Reading substitutions in a nanobody against HypC/HupF

The target is the hydrogenase assembly chaperone HypC/HupF from Thermoprotei.

Target sequence: MGVPGRVVKILEEGLALVDFGGIQREVDVSFIPDVKPGDYVVVHAGVAVSRLDPQAAEEALQAWRRLLDEMDRLIEERLSEVESSARS

Starting nanobody, numbered sequentially along the chain: QVQLVESGGGLVQAGGSLRLSCAASGLTSSISVMGWFRQAPGKEREFVAAISRLGSTLYADSVKGRFTISRDNSKNTQYLQMNSLKPEDTAVYYCAAQLRGGSFSNLGDLYWGQGTQVTVSS

This is the structural model for those sequences.
């Protein structure tokens, strides 16, 4: 079960900063040959386990972004309900 | 230059266990990934397990849950604990090392040990 991400920069040998649709995390990229900024990878448990072709990666990130946007909308709706209920 | 020396192979009955060791010497500070490949007669050499300098591990599906790779960086040694062995695990096991800037998926970039025979009888 892996999450698609885009390599932002190489921090040190085998360690990269990876962007997951606006959230950036350090990822062990030791197993991905010649990893460079701009590469797309599938990450599981902090480890890049494969490289994605750019088209597939963009589609996966768009789907992930839509999910995050829906979650933000639901959270915002819940906060609005709480503020209305507080009536203080 | 890096030299790799395997040990721990042998004959074992199905369901048994073996522990392989691979000691590295030479320019060992440049090793980024260590691992194991195996080759059965008449088959291509196949990936078994790998461990990064940072401690992350990968396993082939066929050994996941049965084999455990570990690394002692102070001794430049890796170990492969093989449990619940099956006759299909019979092969020559090769220790492999990738240096910084190389690729573990490109077999020509790897340093190889001489291999150690593992034979699992029914």
């Amino acid at each position: 079960m892996g999450v698609p991400g885009r390599v932002v920069k190489i921090l040190e040998e085998g360690l990269a900063l990876v962007d997951f649709g606006g959230i950036q995390r350090e990822v062990d990229v030791s197993f991905i040959p010649d990893v460079k900024p701009g590469d797309y990878v599938v990450v599981h448990a902090g480890v890049a386990v494969s490289r994605l072709d750019p088209q597939a990666a963009e589609e996966a990130l768009q789907a992930w972004r839509r999910l995050l946007d829906e979650m933000d909308r639901l959270i915002e709706e819940r906060l609005s309900e709480v503020e209305s209920s507080a009536r203080s | 230059q890096v030299q790799l020396v395997e040990s721990g192979g042998g004959l074992v009955q199905a369901g048994g266990s073996l522990r392989l060791s691979c000691a590295a010497s030479g320019l060992t500070s440049s090793i980024s990934v260590m691992g194991w490949f195996r080759q059965a007669p008449g088959k291509e050499r196949e990936f078994v397990a790998a461990i990064s300098r940072l401690g992350s591990t990968l396993y082939a599906d066929s050994v996941k849950g049965r084999f455990t790779i570990s690394r002692d960086n102070s001794k430049n040694t890796q170990y492969l604990q093989m449990n619940s062995l099956k006759p299909e695990d019979t092969a020559v096991y090769y220790c492999a090392a990738q240096l910084r800037g190389g690729s573990f998926s490109n077999l020509g970039d790897l340093y190889w040990g001489q291999g150690t025979q593992v034979t699992v009888s029914s």

Every structure and effect on binding here is a model's prediction, presumably reasonable but never measured.

Trial 1. What do L54I in CDR2 and R100K and G102K in CDR3 do to the starting design?

Prediction: The variant scores above it and becomes the reference, the design that is edited next. Ile54 keeps leucine's packing against target Leu15 and Asp28. Lys100 lies against target Glu13, as arginine did, and adds a salt bridge, while Lys102 only grazes the target. Elsewhere, binder Gln98 gains a hydrogen bond to the target's Ser30 backbone and packs against its Phe31, and Leu58 replaces Ser56 against target Val47. The salt bridge may help, but no substitution is tested alone.

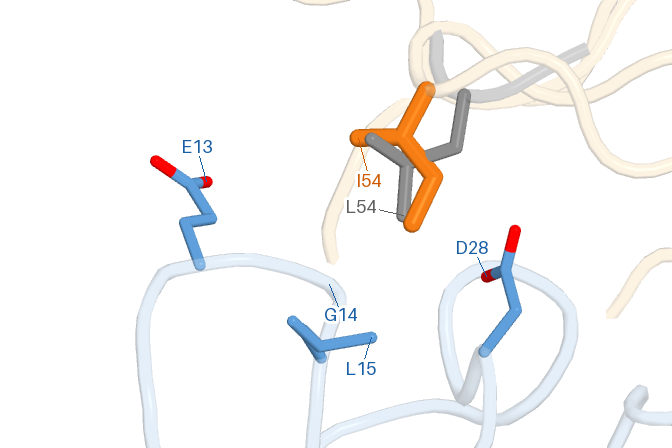
L54I near target Glu13, Leu15 and Asp28, with the old side chain gray, the new one orange and target residues blue. Only one of the repeated predictions is pictured each time, with dashes for its possible hydrogen bonds; the description keeps to bonds found in a majority of the models.

Trial 2. How does R53S in CDR2 fare together with S103W in CDR3?

Prediction: A large loss, with no reliable pose. In the reference, Arg53 has no stable contact and Ser103 rests against target Pro33. Tryptophan may be too bulky there, though losing the arginine could also matter.

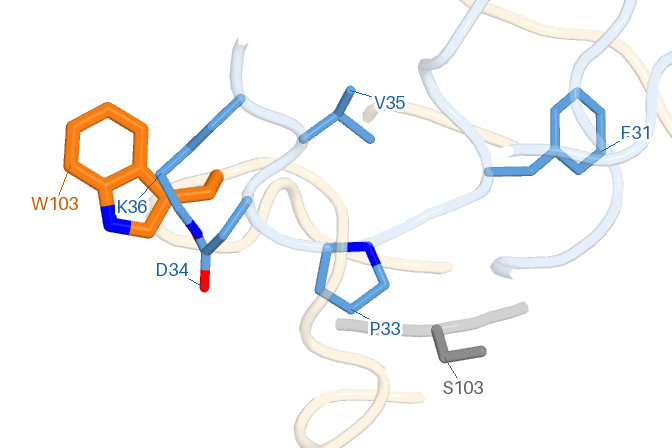
S103W overlaid on the reference pose, near target Phe31, Pro33 and Asp34.

Trial 3. What follows from S32A in CDR1 and D109E in CDR3?

Prediction: The pair is more likely to bind, by the model, and both are carried forward. Binder residue 32 only brushes target Ser30 before and after, and neither acid at 109 holds a contact. The contacts leave this gain unexplained.

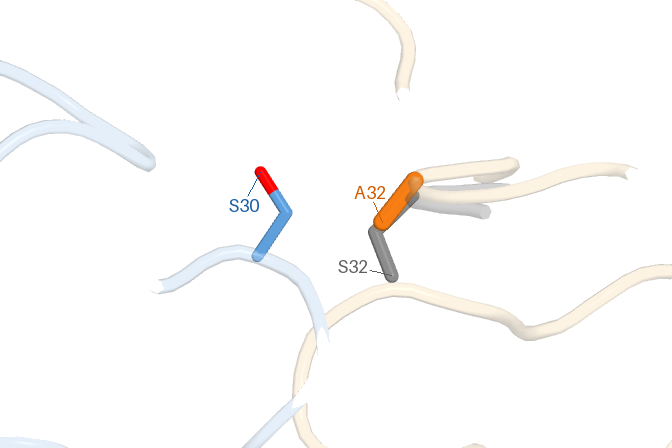
S32A beside target Ser30.

Trial 4. What happens with Q98I in CDR3?

Prediction: Binding is predicted to weaken sharply, and the model cannot place the nanobody confidently. Gln98 hydrogen-bonds to the target's Ser30 backbone and packs against its Phe31. Isoleucine's branched hydrocarbon side chain cannot make that bond, a likely reason for the loss.

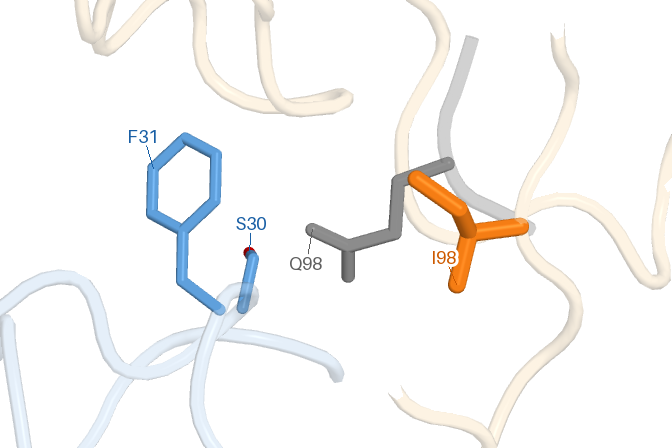
Q98I beside target Ser30 and Phe31.

Trial 5. How does S105F in CDR3 compare with the reference?

Prediction: It is a gain, and Phe105 joins the reference. Serine made no lasting contact, whereas phenylalanine packs against target Phe31, Ile32 and Val49. The ring probably helps by covering a hydrophobic patch that serine was too short and polar to use.

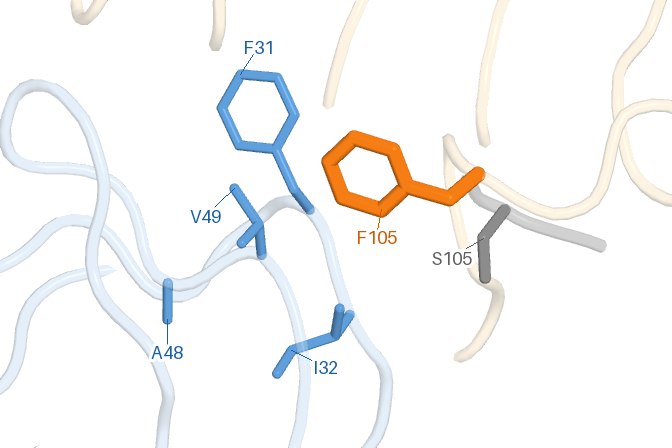
S105F among target Phe31, Ile32, Ala48 and Val49.

Trial 6. What is the effect of I54A in CDR2?

Prediction: The variant scores about level with the reference, so Ile54 stays. Alanine gives up most of the packing against target Leu15 and Asp28, and binder Val33 loses contact with target Ser30. These contacts appear to contribute little.

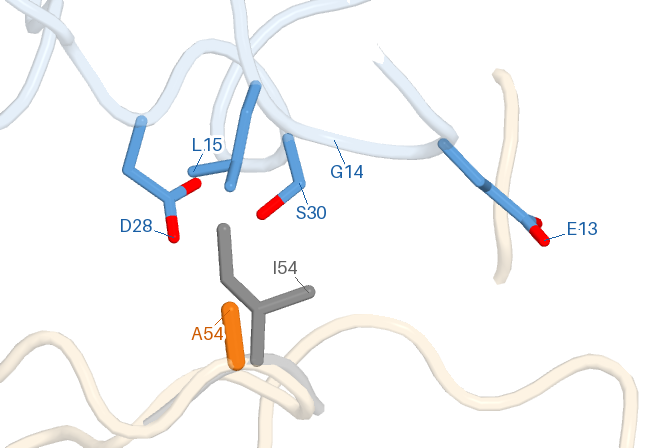
I54A near target Leu15, Asp28 and Ser30.

Trial 7. What about I54N in CDR2 combined with F105I in CDR3?

Prediction: This scores far below the reference and yields no dependable pose. Asparagine puts a polar group where Ile54 met target Leu15 and Asp28, and isoleucine removes the ring that met target Phe31, Ile32 and Val49. Since position 54 tolerates alanine, the lost ring is the likelier cause, though asparagine could do its own harm.

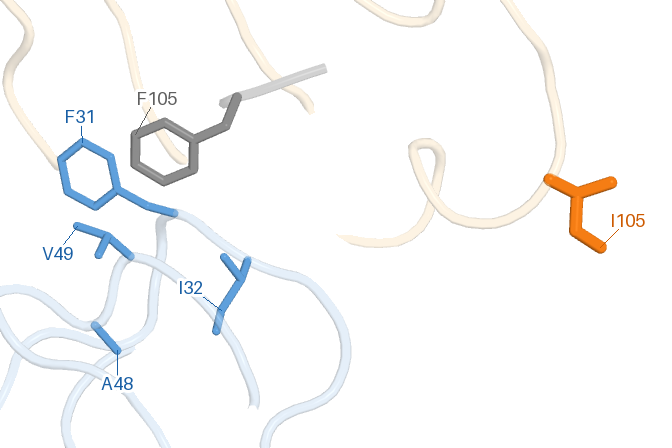
F105I overlaid on the reference pose, near target Phe31, Ile32 and Val49.

Trial 8. Where does S52T in CDR2 leave the design?

Prediction: It is less likely to bind, by the model. Threonine keeps serine's hydrogen bond to target Asp28 and contact with Phe31, and adds packing against Asp28 and Ser30. Binder Ser103 also settles against target Pro33. However, Leu58 loses target Val47, and Phe105 loses target Ile32 and Val49. The extra methyl group may shift the binder away from these hydrophobic contacts.

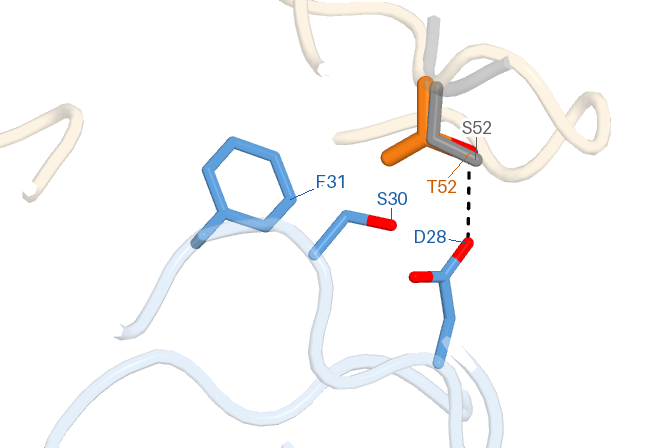
S52T beside target Asp28, Ser30 and Phe31.

Trial 9. What comes of S52K in CDR2 with K102H in CDR3?

Prediction: The loss is large, and no convincing complex forms. Lys102 only skimmed the target, but Ser52 hydrogen-bonded to target Asp28 and lay against Phe31. Lysine's charge complements aspartate, yet its length probably does not fit where even threonine is unfavorable. Histidine's share is unknown.

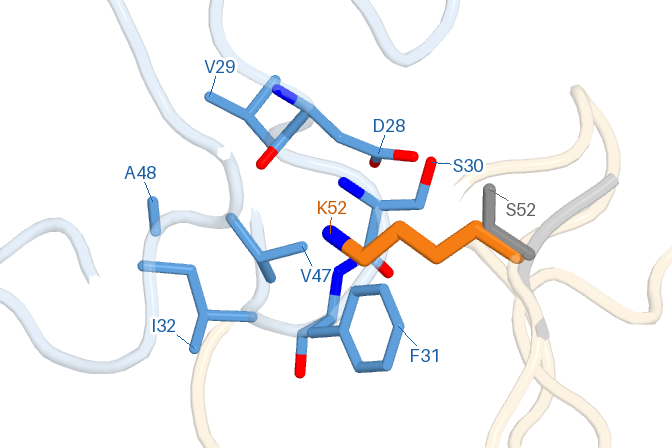
S52K overlaid on the reference pose, near target Asp28, Ser30 and Phe31.

Trial 10. What does L58S in CDR2 do?

Prediction: It weakens binding in the model. Leucine packs against target Phe31 and Val47, while serine keeps no stable contact. A small polar side chain presumably leaves this hydrophobic surface uncovered.

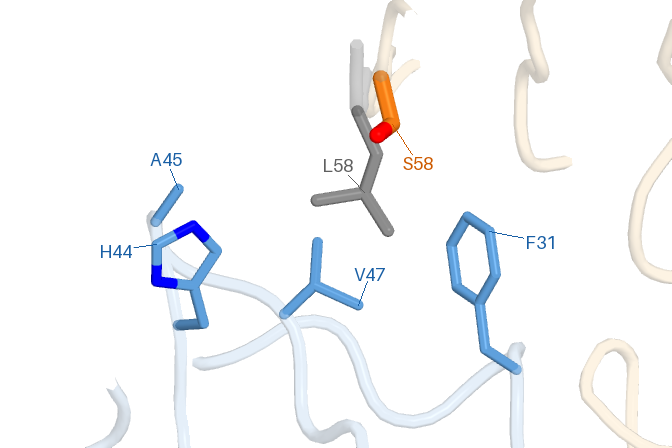
L58S near target Phe31 and Val47.

Trial 11. How do S56R in CDR2 and K100A and S103N in CDR3 fare together?

Prediction: The variant is far less likely to bind, by the model, and its pose is uncertain. The substitutions remove Ser56's hydrogen bond to target Asp28 and Lys100's salt bridge to target Glu13, and replace Ser103, now only lightly in contact. Either polar loss could matter, as could arginine's bulk, but the effects cannot be separated.

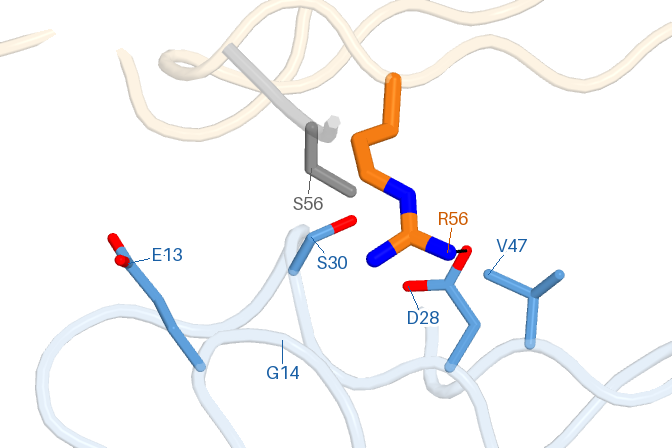
S56R near target Asp28, Ser30 and Val47.

Trial 12. What is the result of V33Y in CDR1?

Prediction: It scores far below the reference, without a trustworthy pose. Valine sits against target Ser30 and Phe31. Although aromatic rings often pack well together, there is probably no room for tyrosine in this spot.

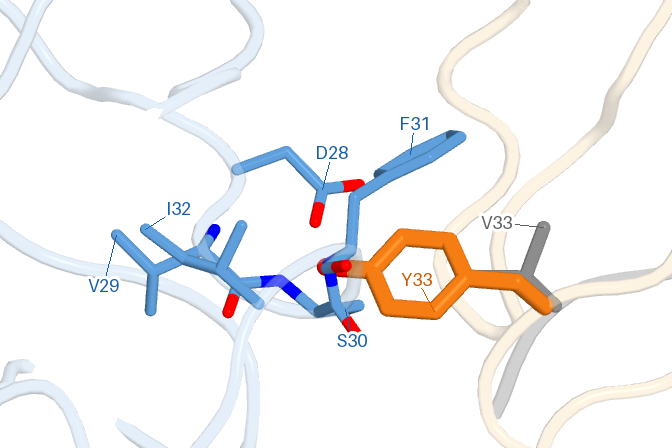
V33Y overlaid on the reference pose, near target Ser30 and Phe31.

Trial 13. What happens when A32Y in CDR1 accompanies F105V in CDR3?

Prediction: A large loss results. Where alanine only brushed target Ser30, Tyr32 packs against it and against Glu13, to which it also hydrogen-bonds. Binder Ser103 gains target Pro33, but Lys100 stops packing against Glu13, and Val105 holds none of phenylalanine's contacts. The missing ring plausibly outweighs the new contacts, though tyrosine may itself be disruptive.

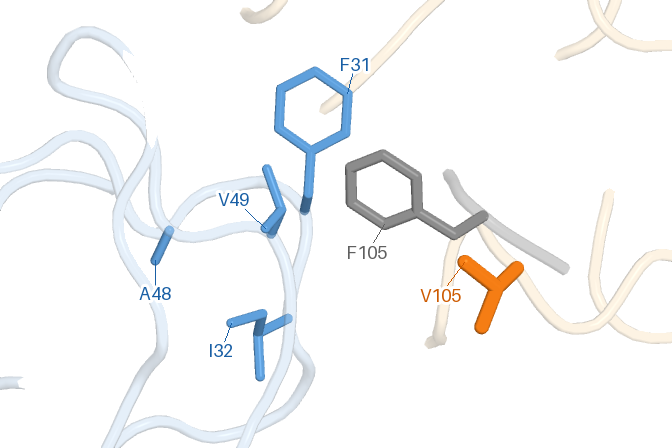
F105V near target Phe31, Ile32 and Val49.

Trial 14. How does the design respond to V33W in CDR1 and A50F in CDR2?

Prediction: Binding is predicted to weaken greatly, and the model finds no secure placement. Val33 and Ala50 both pack against target Phe31. Large rings likely crowd the space it occupies, in keeping with V33Y, although A50F is not tested alone.

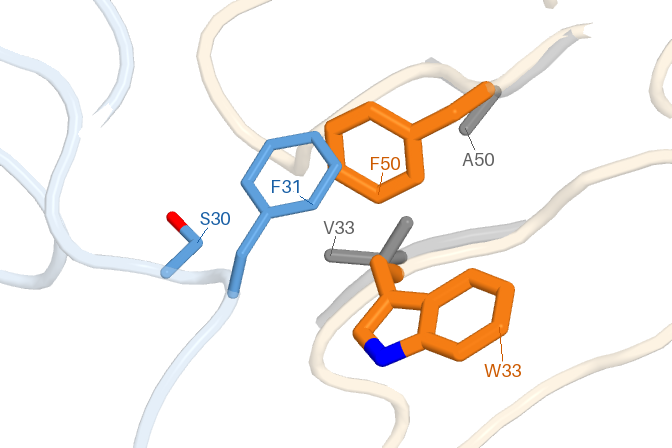
V33W and A50F overlaid on the reference pose, beside target Ser30 and Phe31.

Trial 15. What do S52P and L58S in CDR2 do alongside S103T in CDR3?

Prediction: They score far below the reference and give no reliable pose. Proline lacks the hydroxyl that bonded to target Asp28, and Ser58 lacks leucine's reach to target Phe31 and Val47. L58S alone costs less, so proline probably adds to the loss, though threonine at the lightly touching position 103 may too.

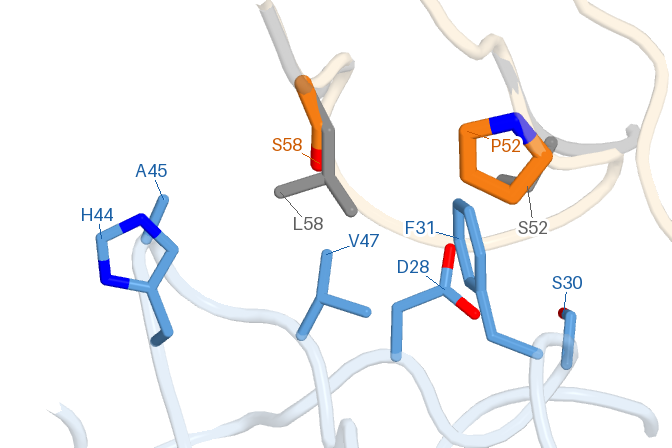
L58S and S52P overlaid on the reference pose, near target Asp28, Phe31 and Val47.

Trial 16. What follows from V33Q in CDR1, L58Y in CDR2 and F105L in CDR3?

Prediction: The variant is much less likely to bind, by the model, and its placement is unresolved. All three original side chains pack against target Phe31. Glutamine adds polarity, tyrosine adds bulk and leucine removes a ring, so any of them could spoil the fit.

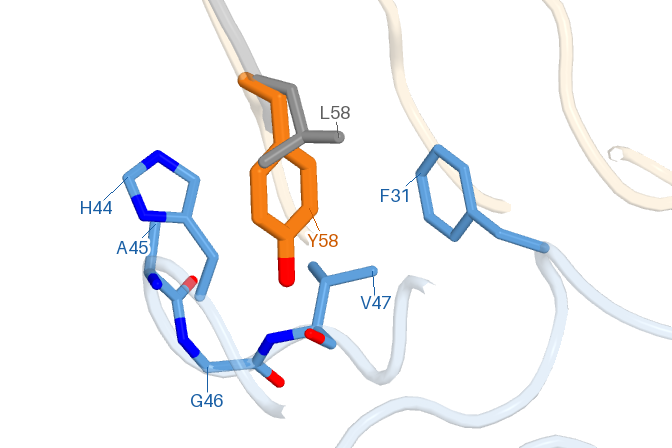
L58Y overlaid on the reference pose, near target Phe31, His44 and Val47.

The best design is the reference from trial 5, carrying S32A, L54I, R100K, G102K, S105F and D109E. It scores far above the start, with moderate confidence in its predicted interface.

Final sequence: QVQLVESGGGLVQAGGSLRLSCAASGLTSSIAVMGWFRQAPGKEREFVAAISRIGSTLYADSVKGRFTISRDNSKNTQYLQMNSLKPEDTAVYYCAAQLKGKSFFNLGELYWGQGTQVTVSS

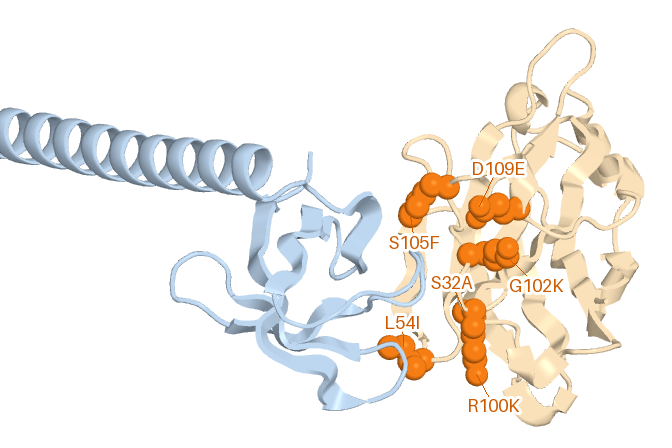
The final complex, with the target pale blue, the binder pale orange and side chains that differ from the start as orange spheres.

The predictions favor a binder that closely surrounds target Phe31. That means compact side chains at binder positions 33 and 50, leucine at 58 reaching target Val47, and phenylalanine at 105 extending to target Ile32 and Val49. Binder Phe104 also packs against Phe31 and forms a backbone-to-backbone hydrogen bond with it, though it is never varied.

Around this center, the favored design has small hydroxyl side chains, Ser52 and Ser56, bonding to target Asp28, Gln98 bonding to the target's Ser30 backbone, and Lys100 pairing with target Glu13. Support is most direct for Ser52 and Gln98, and position 54 accepts either isoleucine or alanine. The predictions argue against large rings at 33, extra bulk at 52, and losing the amide at 98 or the hydrophobic reach of 58 and 105.